Biochemist: The target is the copper chaperone PCu(A)C from Flavobacteriaceae: MTMKKTIATIILWIAFIGVSHAQEGTLFDYQIQKLDSVNYEMQFQLFNTANVQFIEVKFLEQGNELAMNVASLNQKKDGKFYLSCDGDEKMVSPGEMTMNFTHDFGMLQEHSVMVRLLDKDFNLIDSYQKVIEY

The starting minibinder is: MSEAERDAQQKELYRRALYEMLKHIEGYPDEEIVAMVEKYAEGNSDFKKFLPELLEEMKAERAQ

Here is the predicted structure of the unmutated complex.
């Protein structure tokens, strides 16, 4: 009984360590909604905030950057997270964050959207890219 | 929208992004900031296109 519980605990702990290390500064998903002709809202979720200082979002067409924005993520002394973007700061949860974009993409109905997670020294932690259709 | 109007809009977007990143290295000497941002901008011709002008504006603001 005791040995079986100890082995199961070690296995769970090893799996947890492996998951946490593999998902350091990891984006779970992101979605973008078109609010009107030029306004867009991205919702995104971080599994792990370790070392994440900046969230960079780029809208691309055939590799050409059409638009980008950068938000900074800060954990303050109260232990809460704040997202700063475009001169505005708001309290956020890593599991539910939003960024807004104002840009005239003209007649485009879809974009390739790349999200990059950067540390405080501008080093890339991870990147994600997918096509978003409206 | 004309090409000039599109360029101005893009420059403004890059200016906002640059200033957001600079908040975290405001205490660095200008030369180090320039080197870090230029390294970050490598491989992005549109961002890099406006970067010299944006960095000059940043230096002028910091000198005040």

Structural biologist: Every structure here, and every gain, loss or unchanged result, is computed rather than measured.

Biochemist: What happens with E20D, in the binder's first helix?

Structural biologist: E20 lies against target V70 and A71 and hydrogen-bonds to S72 and S84. The mutation is predicted to weaken binding greatly. No reliable bound arrangement emerges; perhaps aspartate is too short to reach those serines.

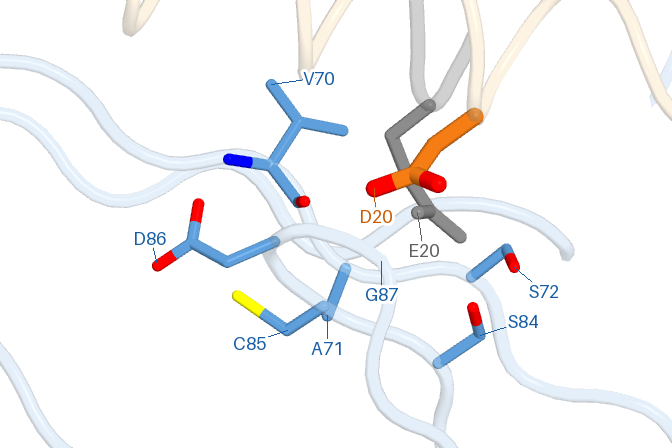
E20D near target V70, S72 and S84, with the old side chain gray, the new one orange and target residues blue. Each close-up shows one of several predicted models, with close polar atoms joined by dashes; the description keeps to bonds found in a majority of the models.

Biochemist: And E20M, replacing that same serine-bonding glutamate?

Structural biologist: It comes out behind the start in the prediction. Methionine touches target S72, but the serine hydrogen bonds disappear, including binder K23's to S84, which probably explains the cost.

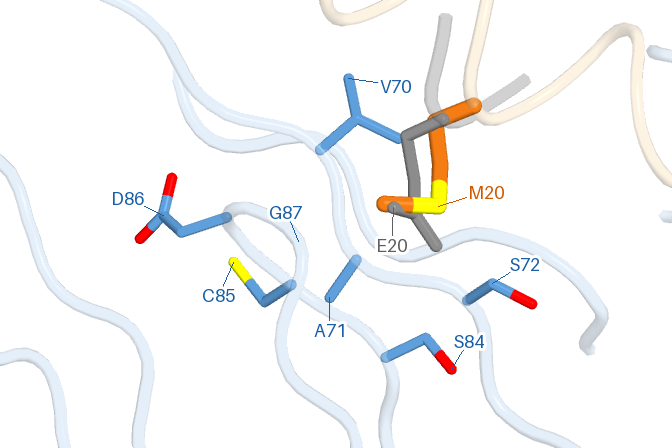
E20M beside target V70, S72 and S84.

Biochemist: What about D46V, in helix 3?

Structural biologist: D46 only grazes target E65. Valine is predicted to improve binding, so it joins the best design so far. It rests against E65, plausibly adding contact while removing repulsion between negative charges.

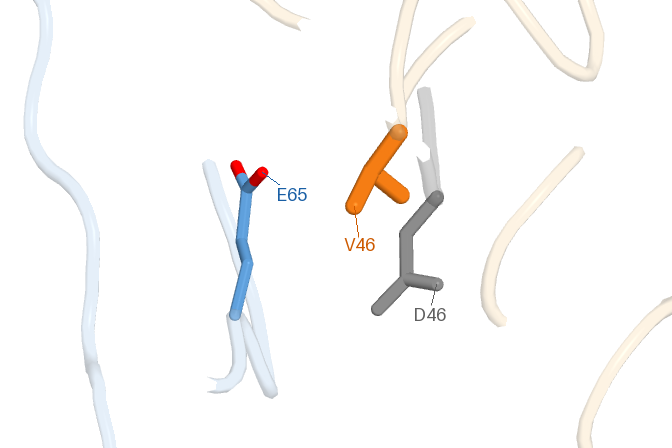
D46V beside target E65.

Biochemist: With V46 in place, what does Q10R do in helix 1?

Structural biologist: Q10 hydrogen-bonds to the backbone of target E65. Predicted binding is about the same, so glutamine stays. Arginine makes the same bond, suggesting either donor serves.

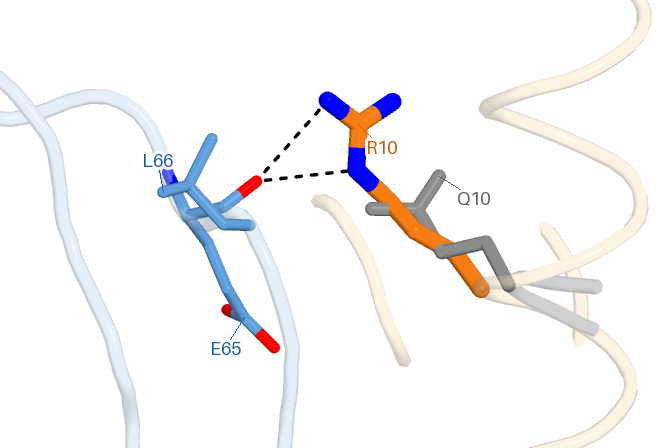
Q10R near target E65 and L66.

Biochemist: And Q10E, at that same backbone contact?

Structural biologist: That is expected to hurt. Glutamate only skims target E65, probably because it cannot donate the hydrogen bond and brings a like charge.

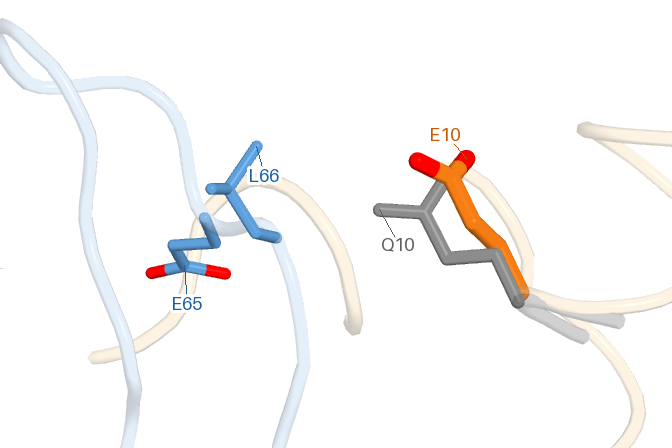
Q10E near target E65 and L66.

Biochemist: How does V37F fare, in helix 2?

Structural biologist: V37 hardly reaches target F122. The mutant is predicted to bind far more tightly and becomes the best design so far. The larger ring settles against F122, likely filling a hydrophobic gap. Binder H24 also gains a hydrogen bond to target S72, and binder M36 regains contact with D121.

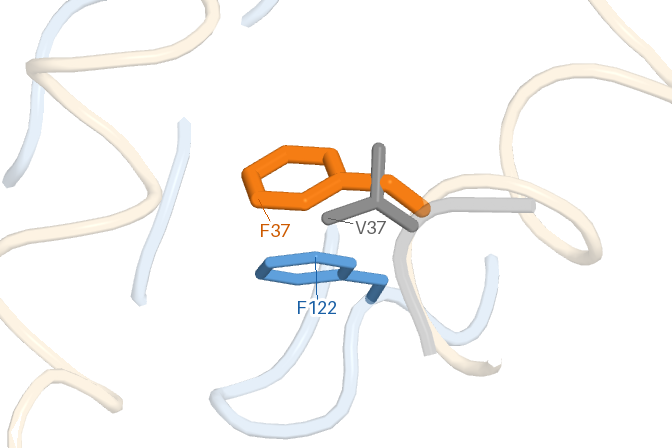
V37F beside target F122.

Biochemist: What about M36H, next door?

Structural biologist: M36 leans on target D121 and F122. The prediction is essentially unchanged, and methionine stays. Histidine keeps both contacts and hydrogen-bonds to D121, a gain perhaps offset by the cost of shedding water.

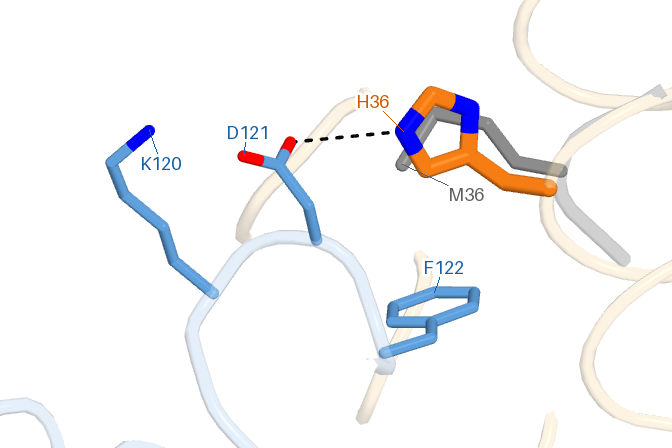
M36H near target K120, D121 and F122.

Biochemist: And R16A, in helix 1?

Structural biologist: R16 forms a salt bridge with target D86. Alanine comes out level in the prediction and is not kept. It loses the bridge and nearly all contact, so that pairing seems to contribute little.

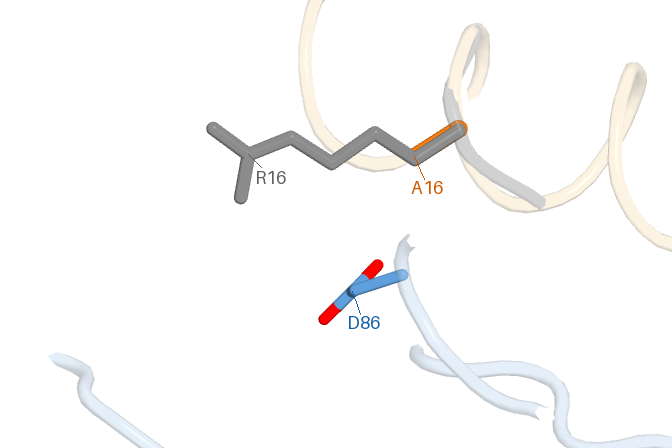
R16A beside target D86.

Biochemist: What does A17K do, one position along?

Structural biologist: A17 sits against target V70. Lysine is predicted to impair binding severely. It touches target M68 and V70, hydrogen-bonds to N69 and pairs with D86, but binder L13 loses target H103 and binder E20 loses A71. The long chain probably crowds a close fit.

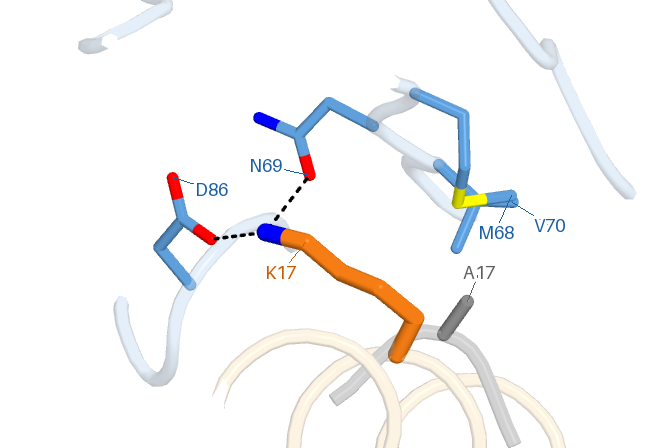
A17K among target M68, N69, V70 and D86.

Biochemist: The next step combines Y14A in helix 1 with M36F and Y40R in helix 2. What happens?

Structural biologist: Y14 hydrogen-bonds to target E65 and touches M68; M36 meets target D121 and F122; Y40 hydrogen-bonds to target E56 and touches L118 and F122. The combination comes out far behind in the prediction. A14 makes no lasting contact, while F36 and R40 keep only F122. Losing the tyrosine contacts may matter, but no single mutation can be blamed.

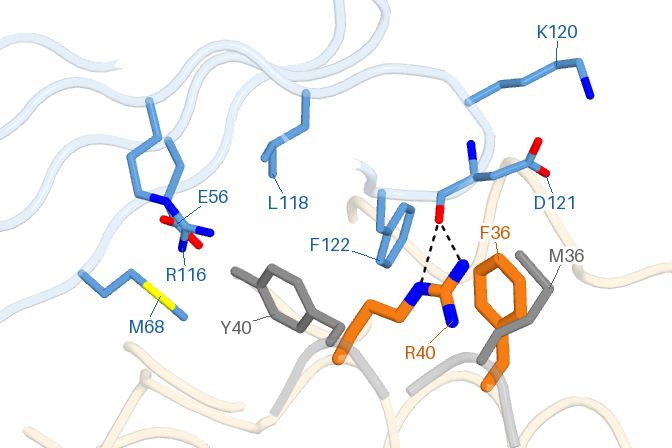
Y40R and M36F near target E56, L118, D121 and F122.

Biochemist: How about M21V in helix 1, F37Y in helix 2 and N44R in the following loop?

Structural biologist: M21 contacts target F54, V70 and F122, F37 also meets F122, and N44 hydrogen-bonds to target K58. This variant is predicted to bind much more weakly. V21 loses V70, and Y37 keeps F122 while binder I25 loses it. R44 pairs with target E56 but approaches positive K58 and R116. Thinner packing and repulsion could both contribute.

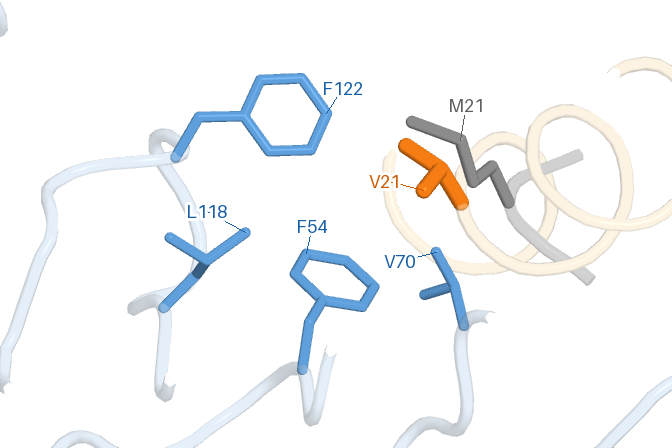
M21V near target F54, V70, L118 and F122.

Biochemist: And E20V, F37D and V46L, one in each helix?

Structural biologist: E20 bonds to target S72 and S84, while F37 and V46 touch target F122 and E65, respectively. Together the mutations are expected to hurt badly. V20 touches target F54, V70 and S72 without hydrogen bonds, D37 scarcely reaches F122, and L46 keeps E65. The lost bonds and ring packing are likely causes, though this step cannot separate them.

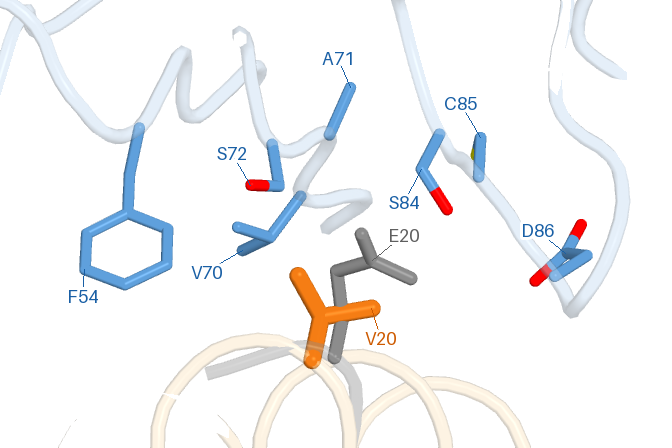
E20V near target F54, V70, S72 and S84.

Biochemist: What about R16K, at the salt bridge to target D86?

Structural biologist: Predicted binding holds steady, and the best design so far keeps arginine. Lysine preserves the bridge, as its positive charge would suggest.

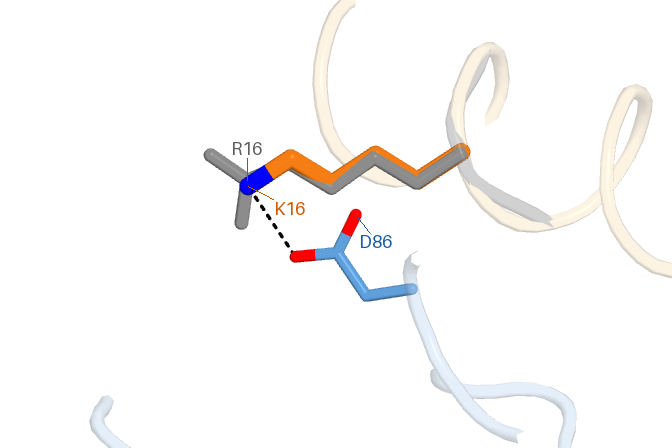
R16K beside target D86.

Biochemist: How does E20H do, opposite the target's S72 and S84?

Structural biologist: It is predicted to weaken binding sharply. Histidine still hydrogen-bonds to both serines, though to S84 only through the backbone, and binder K23 loses its S84 bond. Taken with the other replacements, this suggests the site suits glutamate's particular reach and carboxylate geometry.

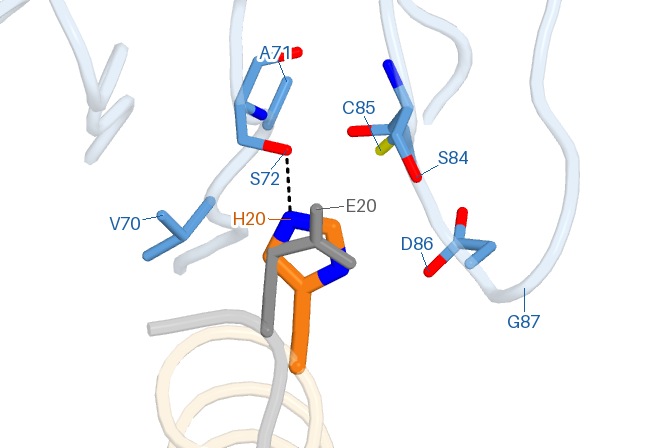
E20H near target V70, S72 and S84.

Biochemist: What happens with L13S, Y14A and R16K together in helix 1?

Structural biologist: L13 touches target A67 and H103, Y14 engages target E65 and M68, and R16 pairs with target D86. The set is predicted to strengthen binding, and all three enter the best design so far. S13 hydrogen-bonds to M68's backbone, A14 just brushes M68, and K16 keeps the bridge. Binder M1 and Q9 gain contacts with target D104, and binder A17 with M68. Smaller side chains may let the helix settle closer. R16K alone is predicted to be neutral, but neither other mutation is isolated.

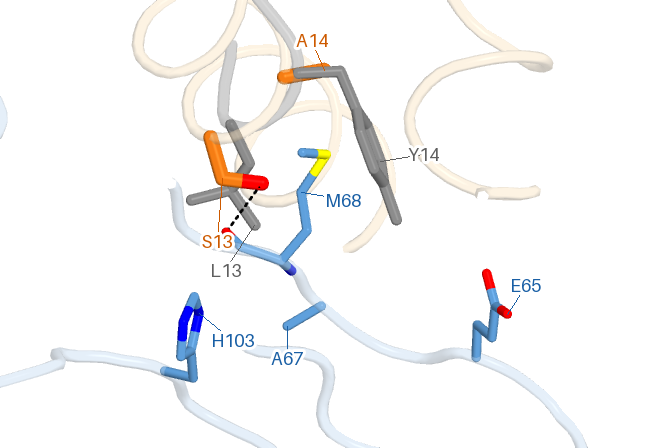
L13S and Y14A near target E65, A67, M68 and H103.

Biochemist: From there, what does N44S do in the loop?

Structural biologist: N44 now hydrogen-bonds to target E56 and touches K58 and M68. Little changes in predicted binding, so asparagine stays. Serine bonds to target E65 instead, as does binder V46's backbone, apparently an even trade.

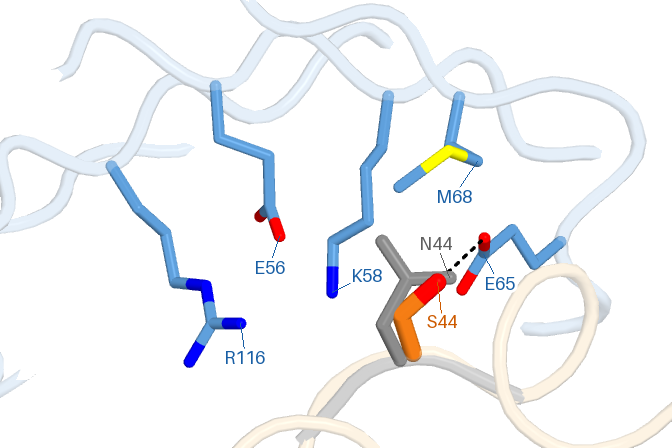
N44S near target E56, K58, E65 and M68.

Biochemist: And A17G, in helix 1?

Structural biologist: A17 nestles against target M68 and V70. The prediction is roughly a tie, and alanine stays. Glycine hardly touches either, but new contacts from binder Q9 and Q10 to target D104 and L66 may compensate.

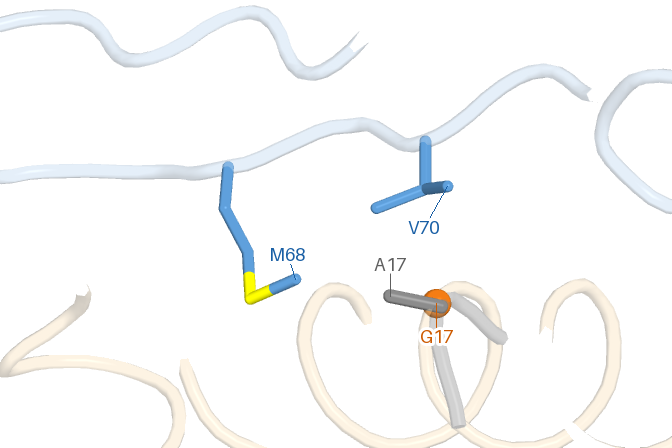
A17G beside target M68 and V70.

Biochemist: What about F37R, in helix 2?

Structural biologist: F37 rests against target F122. Arginine comes out far behind in the prediction. It finds no stable target contact, and binder M21 loses target V70. A charged side chain probably suits this hydrophobic patch poorly.

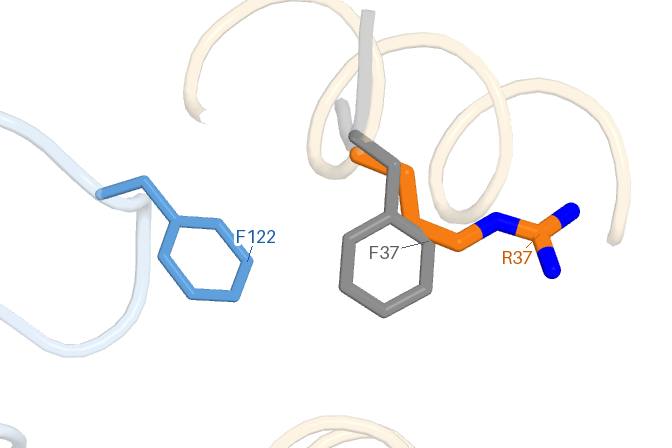
F37R beside target F122.

Biochemist: Which design is best overall?

Structural biologist: The one carrying L13S, Y14A, R16K, V37F and D46V, which is predicted to bind far more tightly than the start: MSEAERDAQQKESARKALYEMLKHIEGYPDEEIVAMFEKYAEGNSVFKKFLPELLEEMKAERAQ

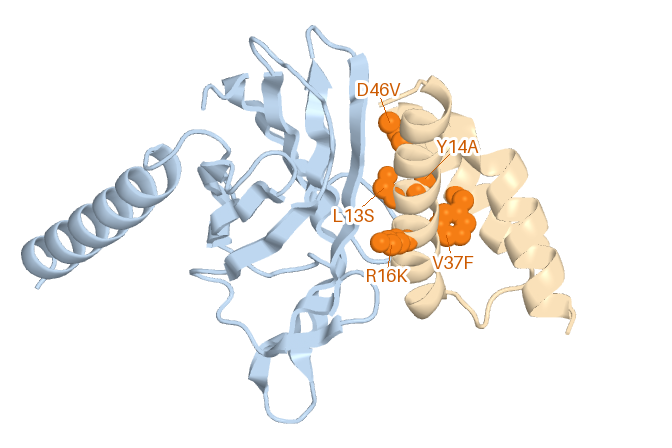
The final complex, with the target pale blue, the binder pale orange and side chains that differ from the start as orange spheres.

Biochemist: So what does this target want from a binder?

Structural biologist: The predictions favor hydrophobic packing around target F122, above all from phenylalanine at binder position 37. Binder M21, I25, M36 and Y40 share that patch, although histidine serves equally at 36, M21 and Y40 change only in combinations, and I25 is never varied. They also favor glutamate at binder position 20, reaching target S72 and S84.

Elsewhere on the binder, they favor a small residue at 17, a hydrogen-bond donor at 10, valine over aspartate at 46, and serine at 13 together with alanine at 14. Position 16 is tolerant, and 44 accepts asparagine or serine.

They argue against replacing binder E20, putting a charge at 37 or lysine at 17, and placing acidic side chains beside target E65. An extra hydrogen bond or salt bridge does not by itself improve predicted binding.